Side-chain swaps in a nanobody designed against a bacterial SinR family protein

Target, a SinR family protein from bacteria: MSKIFLITYDLKEPGQDYSDLYEAIKGLGDWQHPLESVWMVKVNDFIVAQNIYDTLRPQIDENDLLFIVDITDRNRQGWLSKTVWTWLNKE

Starting nanobody, numbered sequentially along the chain: EVQLVESGGGLVQPGGSLRLSCAASGRPLSAFPIAWYRQAPGKGRELVAGIPGEDETIYADSVKGRFTISRDNAKNTLYLQMNSLRPEDTAVYYCAAFRLVIYKKSKTPSRAKEYWGQGTLVTVSS

Structure prediction before any mutation:
């Protein structure tokens, strides 16, 4: 009874402290951080991308980019750790 | 902190109607994504209908056209109008609210929190 969202960003201020963004992502639910700019979170299945966006958008600057997509049960492939694939394939 | 109490469940014949209510206290329901879930015997909980944001409602395919979710902010109450009920709608119905709030840069992040009611039983049977 969960969805998996992929969260990706492009943060334009490399010296800036983005710890609030990272803590907001971790606070959404069970999470993985498989790529430097990509997180995956498990949330309840009525949550939509807008809810996640509204939570995360205040944590970044106007010049930063943020993209969120529901990847639940989508055709997925990649070269990632076994831990991440095991996490993705749990129900 | 929010507390949720469901009511309005009962026994109803196929084709009948029921209206479920979920009274909230503590915080306004308008501040949260909020939903109705149900759990039939021997099954997991499944989403029935939800209000993720102010201008959006979602429904499970199995209830579209028959069920209507609504919210009365003045009464801080969530409703589920269930029409054309079927035996497969038999379940315990739960109201749920989810806090996805991360407030301040200087503080440990608030984890997402789930608030669930105790449930109300709906039985659809001849």

All structures and effects on binding are computed rather than measured, and each outcome reflects how a structure prediction model rates the interface.

(1) The first design swaps A to I at position 112, in the binder's CDR3, and ranks worse than the starting sequence. Isoleucine adds branched, nonpolar bulk where there was only a methyl group. Neither version is placed reliably on the target, so contacts cannot explain the drop. The starting nanobody remains the parent sequence, the best so far and the base for the next swap.

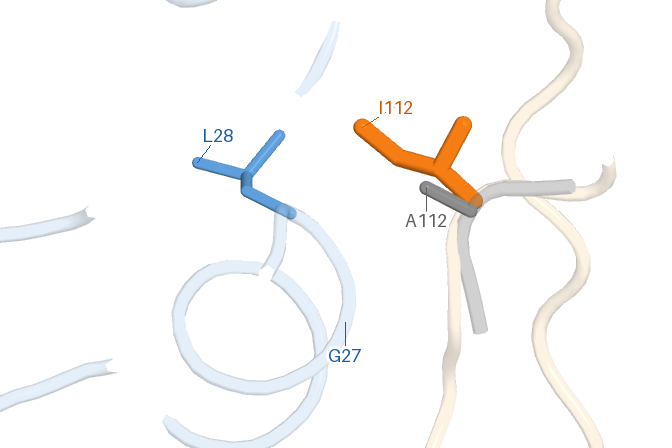
The A to I swap at position 112 is shown with target G27 and L28, with the old side chain in gray, the new one in orange and target residues in blue. The close-ups each come from a single predicted structure, whose polar contacts are dashed; the text follows the consensus of the predictions, so the two can differ.

(2) This design combines I to F at position 34 in CDR1, P to F at position 52 in CDR2 and R to T at position 111 in CDR3. Computed binding goes down. The swaps add two aromatic rings and remove a rigid proline and a positive charge. The binding mode is uncertain both before and after, and the loss cannot be assigned to any one of them. None is kept.

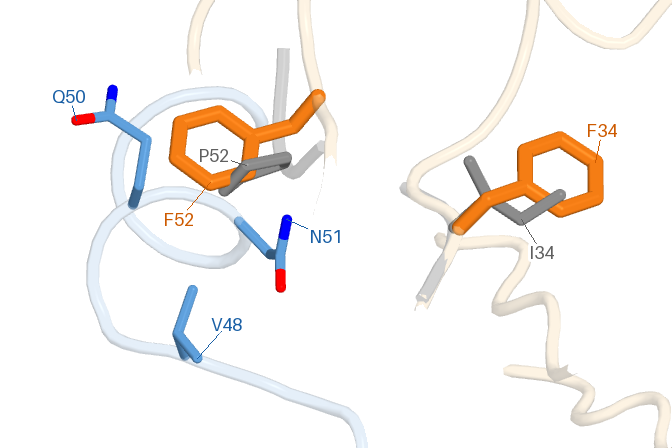
The P to F swap at position 52 and the I to F swap at position 34 appear with target V48, Q50 and N51, with the old binder laid onto the new pose.

(3) Swapping P to I at position 109, in CDR3, leaves the ranking about the same. The parent has no dependable placement, whereas in the new model I109 lies against E23 in a target helix. A nonpolar side chain can rest on the carbon stem of a glutamate, but the contact brings no clear predicted benefit here, and the parent sequence stays as it is.

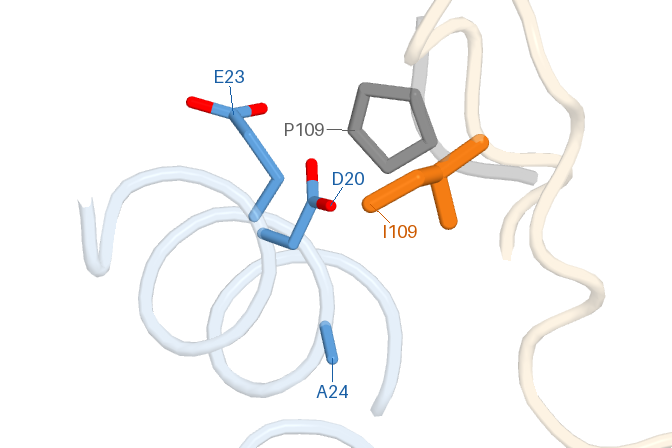
The P to I swap at position 109 is shown with target D20, E23 and A24.

(4) With F to T at position 98, at the base of CDR3, computed binding goes up. The nanobody now takes a defined position, in which T98 forms a hydrogen bond to target N44 and packs against target F46 and I47. Threonine offers a hydroxyl for the amide and a methyl group for the hydrophobic side chains, which matches the mixed character of this target loop. A plausible inference is that phenylalanine is too large to let the loop approach. This design becomes the parent sequence.

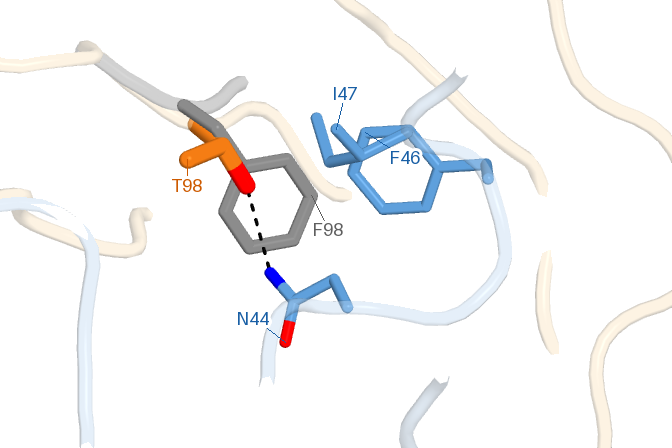
The F to T swap at position 98 is shown with target N44, F46 and I47.

(5) Three CDR3 swaps, T to D at position 98, L to I at position 100 and A to L at position 112, give a design that ranks worse. D98 retains the contacts with target N44, F46 and I47, but puts a charge beside hydrophobic groups. Where L100 rests on target N51, I100 only grazes N51 and T55. L112 touches target L28 and G29 but lacks the backbone hydrogen bond that A112 makes to target G27. Binder W116 also loses its contact with target M1. Any of these changes could contribute, and the parent is retained.

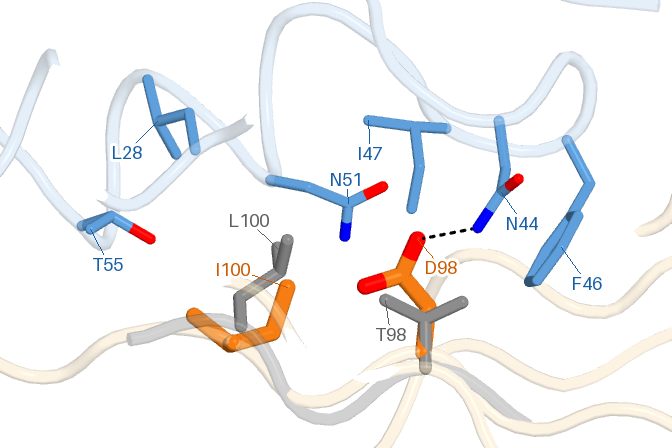
The T to D swap at position 98 and the L to I swap at position 100 appear with target residues including N44, F46, I47, N51 and T55.

(6) The swap of P to I at position 109 returns, now alongside T98, and computed binding is essentially unchanged. Proline only brushes target E23, and isoleucine makes similarly faint contact with E23 and A24. Elsewhere, binder R45 and W116 come away from target M1. The loop seems to sit too loosely on this helix for the larger side chain to matter, and the swap is not adopted.

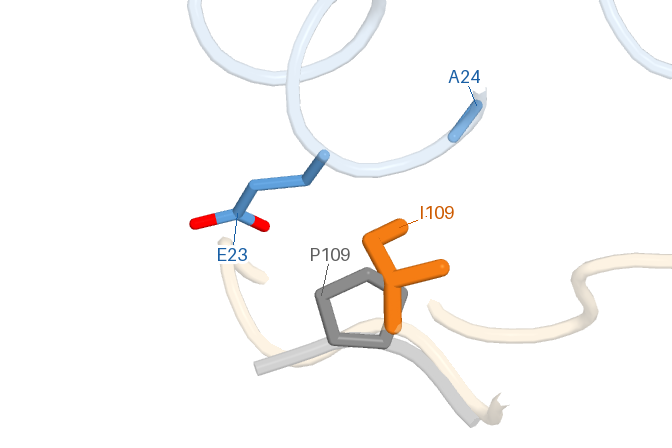
The P to I swap at position 109 is shown with target E23 and A24.

(7) The next design carries G to N at position 53 in CDR2, with V to P at position 101 and A to S at position 112 in CDR3. It ranks better. N53 lightly touches target V48, Q50 and N51, where glycine has no lasting contact. V101 meets only target G27, while P101 also reaches L28 and T55 and may stiffen the loop. S112 preserves the backbone-to-backbone bond with target G27 and trades alanine's packing on L28 for hydrogen bonds to the backbone of G27 and L28. A small hydroxyl suits such a helix end, where backbone groups often lack partners. Binder E56 and Y103 lose their contacts with target V48 and A24, respectively. The individual effects cannot be separated, and all three swaps enter the parent sequence.

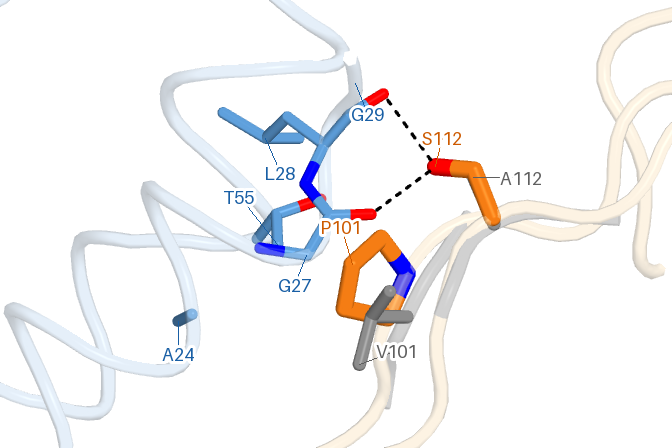
The V to P swap at position 101 and the A to S swap at position 112 appear with target A24, G27, L28, G29 and T55.

(8) Computed binding goes up when Y to K at position 103 is paired with P to I at position 109, both in CDR3. Y103 lies against target Q59, whereas K103 forms a salt bridge with target D20. I109 spreads across target D20, E23 and A24, where proline covers only E23. Binder R111 gains contact with target G27, while binder Y37 loses its packing on target M1 and D45, and binder L100 its packing on target I47. Since isoleucine alone makes no clear difference in earlier parents, the lysine may be drawing the loop onto this acidic helix, although it is never tested separately. Both swaps are carried forward.

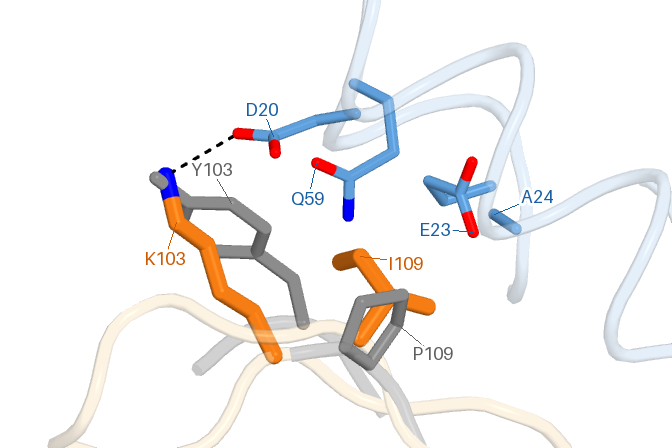
The P to I swap at position 109 and the Y to K swap at position 103 appear with target D20, E23, A24 and Q59.

(9) A design with L to I at position 29, in CDR1, ranks about level with the parent. Neither residue makes a persistent contact with the target, so exchanging these similar hydrophobic side chains probably has little bearing on the interface. The parent keeps L29.

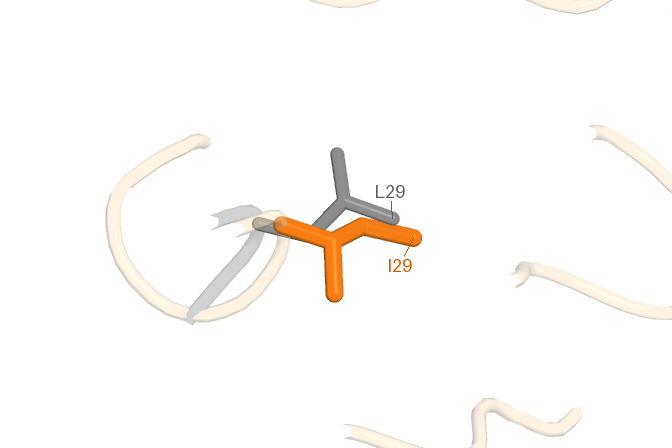
The L to I swap at position 29 is shown, with no target residue close enough to be drawn.

(10) Combining T to D at position 98 with L to N at position 100, both in CDR3, sends computed binding sharply down. D98 still hydrogen-bonds to target N44 and lies against F46 and I47. N100 only skims target I47, N51 and T55, in place of leucine's packing on N51. Likely costs are stripping water from a carboxylate next to hydrophobic residues and losing leucine's nonpolar surface, though their shares are unknown. Both swaps are dropped.

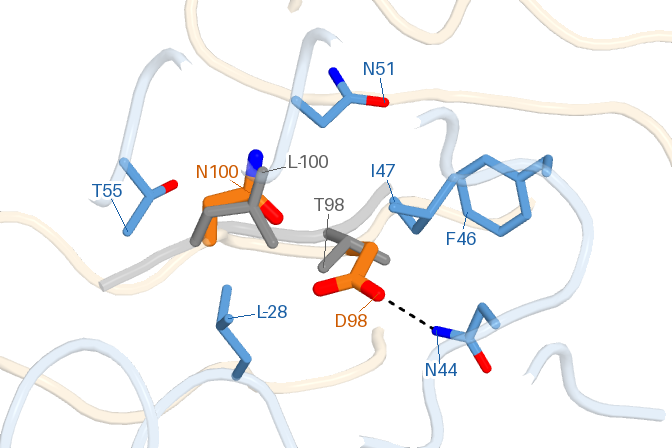
The T to D swap at position 98 and the L to N swap at position 100 appear with target residues including N44, F46, I47, N51 and T55.

(11) This design swaps A to M at position 35 in CDR1, along with P to N at position 52 and N to D at position 53 in CDR2, and ranks far worse. In the parent, A35 sits against target F46, P52 rests on target V48 while its backbone hydrogen-bonds to N51, and N53 lies at the fringe of the interface. After the swaps, the nanobody can no longer be placed reliably. Methionine may crowd F46, and losing proline or adding a charge may unsettle CDR2, but there are no dependable new contacts to distinguish these possibilities. The parent is unchanged.

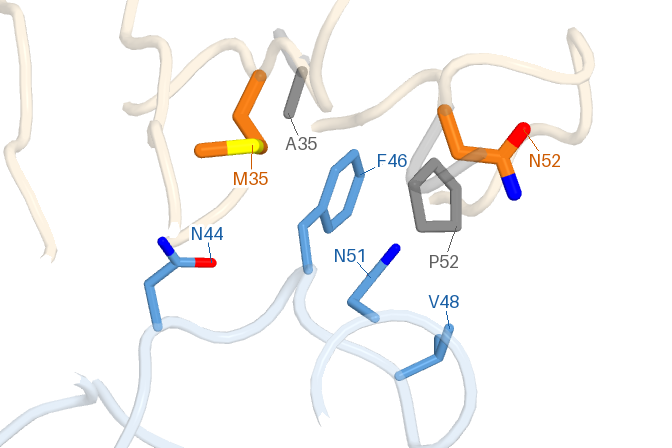
The P to N swap at position 52 and the A to M swap at position 35 appear with target N44, F46, V48 and N51.

(12) With I to L at position 58 in CDR2 and K to G at position 107 in CDR3, the design ranks better. I58 contacts target F46 alone, while L58, which branches farther from the backbone, reaches both F46 and V48. Position 107 has only glancing contact with target D20 as either lysine or glycine. Fuller coverage of the hydrophobic loop is a reasonable explanation, but glycine could also help by easing the bend of CDR3. Both swaps join the parent sequence.

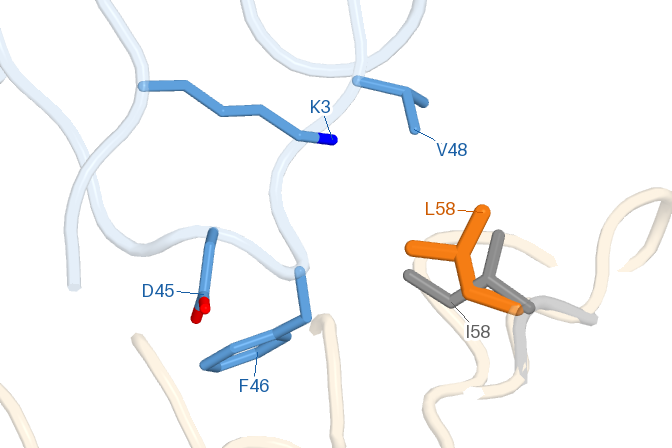
The I to L swap at position 58 is shown with target K3, D45, F46 and V48.

(13) Two CDR3 swaps, K to R at position 104 and S to T at position 110, leave computed binding about where it was. Position 104 has no stable target contact with either basic residue, and position 110 only grazes target G27 with either hydroxyl residue. Binder K103 gains some packing against target D20, without an evident benefit. These conservative changes at the edge of the site are not kept.

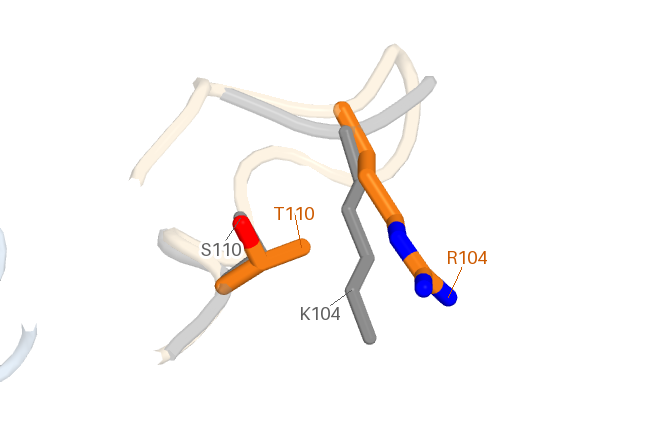
The S to T swap at position 110 and the K to R swap at position 104 are shown, with no target residue near enough to be drawn.

(14) The design bearing P to I at position 33 in CDR1, plus T to L at position 98 and P to L at position 101 in CDR3, ranks far worse. P33 lies on target F46 and I47, whereas I33 meets F46 and N51. L98 still touches target F46 and I47, but is bulkier than threonine and loses the hydrogen bond to N44. L101 gives up proline's packing on target G27, L28 and T55, leaving only a faint contact with T55. Lost contacts, crowding and looser loops after the removal of two prolines may all play a part. The parent is retained.

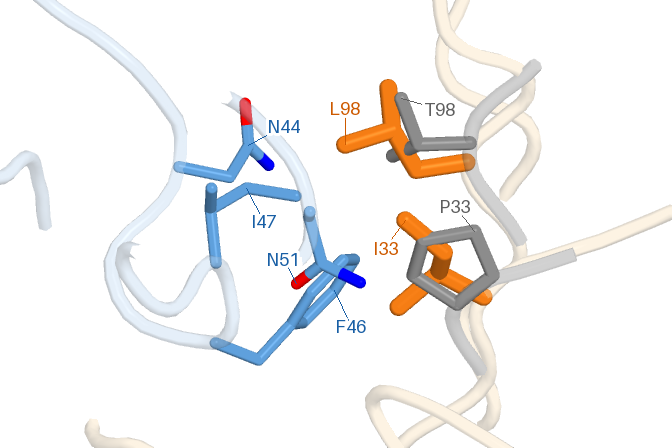
The T to L swap at position 98 and the P to I swap at position 33 appear with target N44, F46, I47 and N51.

(15) After E to N at position 114, in CDR3, computed binding holds roughly steady. Both residues form a hydrogen bond to target N44, which suggests that this contact does not depend on a negative charge. E114 stays in the parent.

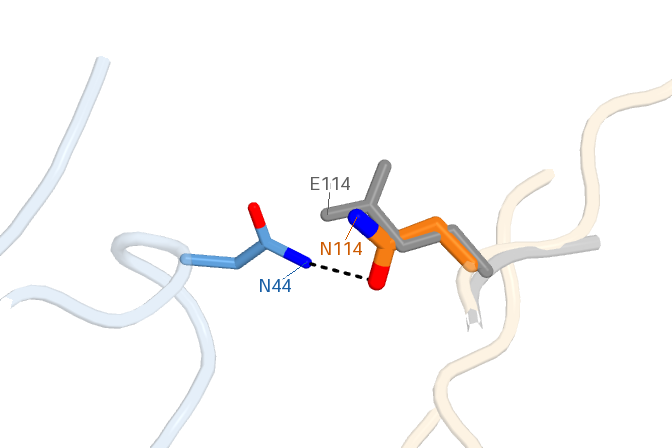
The E to N swap at position 114 is shown with target N44.

(16) Pairing E to V at position 56 in CDR2 with T to S at position 98 in CDR3 yields about the same ranking. E56 only brushes target V48 and Q50, and V56 makes no lasting contact. S98 stays against target F46 but loses the hydrogen bond to N44 and the contact with I47, which binder L100 now picks up. Unless the two swaps offset each other, this implies that a small, uncharged residue at position 98 matters more than the hydrogen bond itself. Neither swap is adopted.

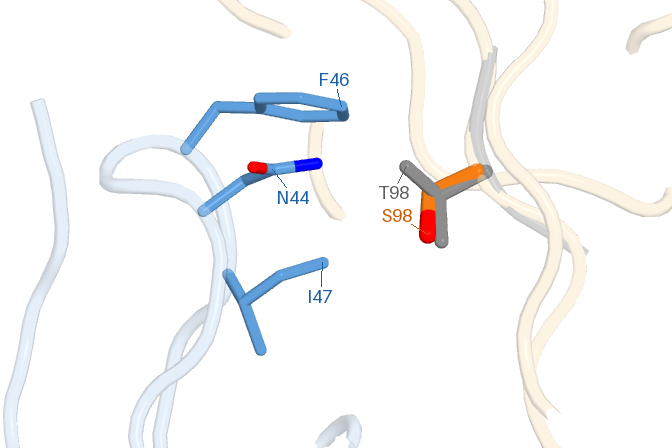
The T to S swap at position 98 is shown with target N44, F46 and I47.

The best design overall is design 12, which ranks far better than the starting nanobody and has a confidently predicted interface. It differs from the start by carrying N53, L58, T98, P101, K103, G107, I109 and S112.

Final sequence: EVQLVESGGGLVQPGGSLRLSCAASGRPLSAFPIAWYRQAPGKGRELVAGIPNEDETLYADSVKGRFTISRDNAKNTLYLQMNSLRPEDTAVYYCAATRLPIKKKSGTISRSKEYWGQGTLVTVSS

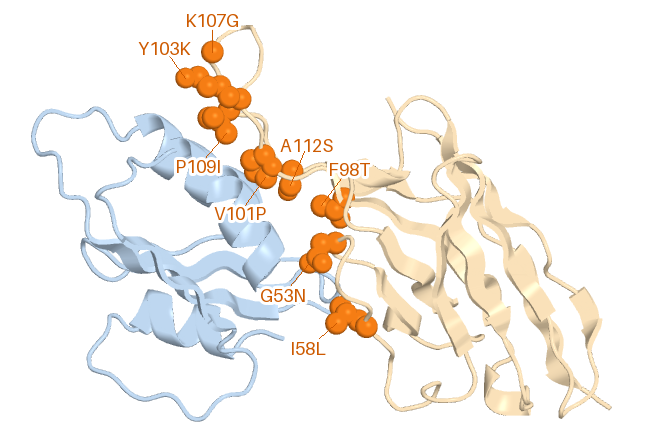
The whole final complex is shown with the target in pale blue, the binder in pale orange and the side chains that differ from the start as orange spheres.

The predictions favor a binder that surrounds the target's hydrophobic stretch of F46, I47 and V48 with closely fitting nonpolar side chains. Binder P33, A35, P52 and L58 supply these, together with framework L47 and Y37, the latter also hydrogen-bonding to target D45. Position 98 does best when small and uncharged: threonine in place of phenylalanine is the only swap that raises computed binding on its own, and serine appears tolerated. Nearby, the models favor leucine at position 100 against target N51, and accept either glutamate or asparagine at position 114 as a partner for target N44.

Along the target helix from D20 to L28, the predictions favor a CDR3 with a positive charge at position 103 for target D20, accompanied by isoleucine at position 109 across D20, E23 and A24. At the end of that helix, they favor proline at position 101 against target G27, L28 and T55, and a small hydrogen-bonding residue at position 112 that engages the target backbone, as binder R111 does at target K26.

The changes to avoid, according to the models, are bulk or negative charge at position 98, large nonpolar residues at position 112, replacement of L100, a long side chain at position 35, and loss of the prolines at positions 33, 52 and 101. Most of these cautions come from combined swaps, so each is provisional. Conservative swaps at binder positions 29, 104 and 110, which have little or no contact with the target, leave predicted binding about the same.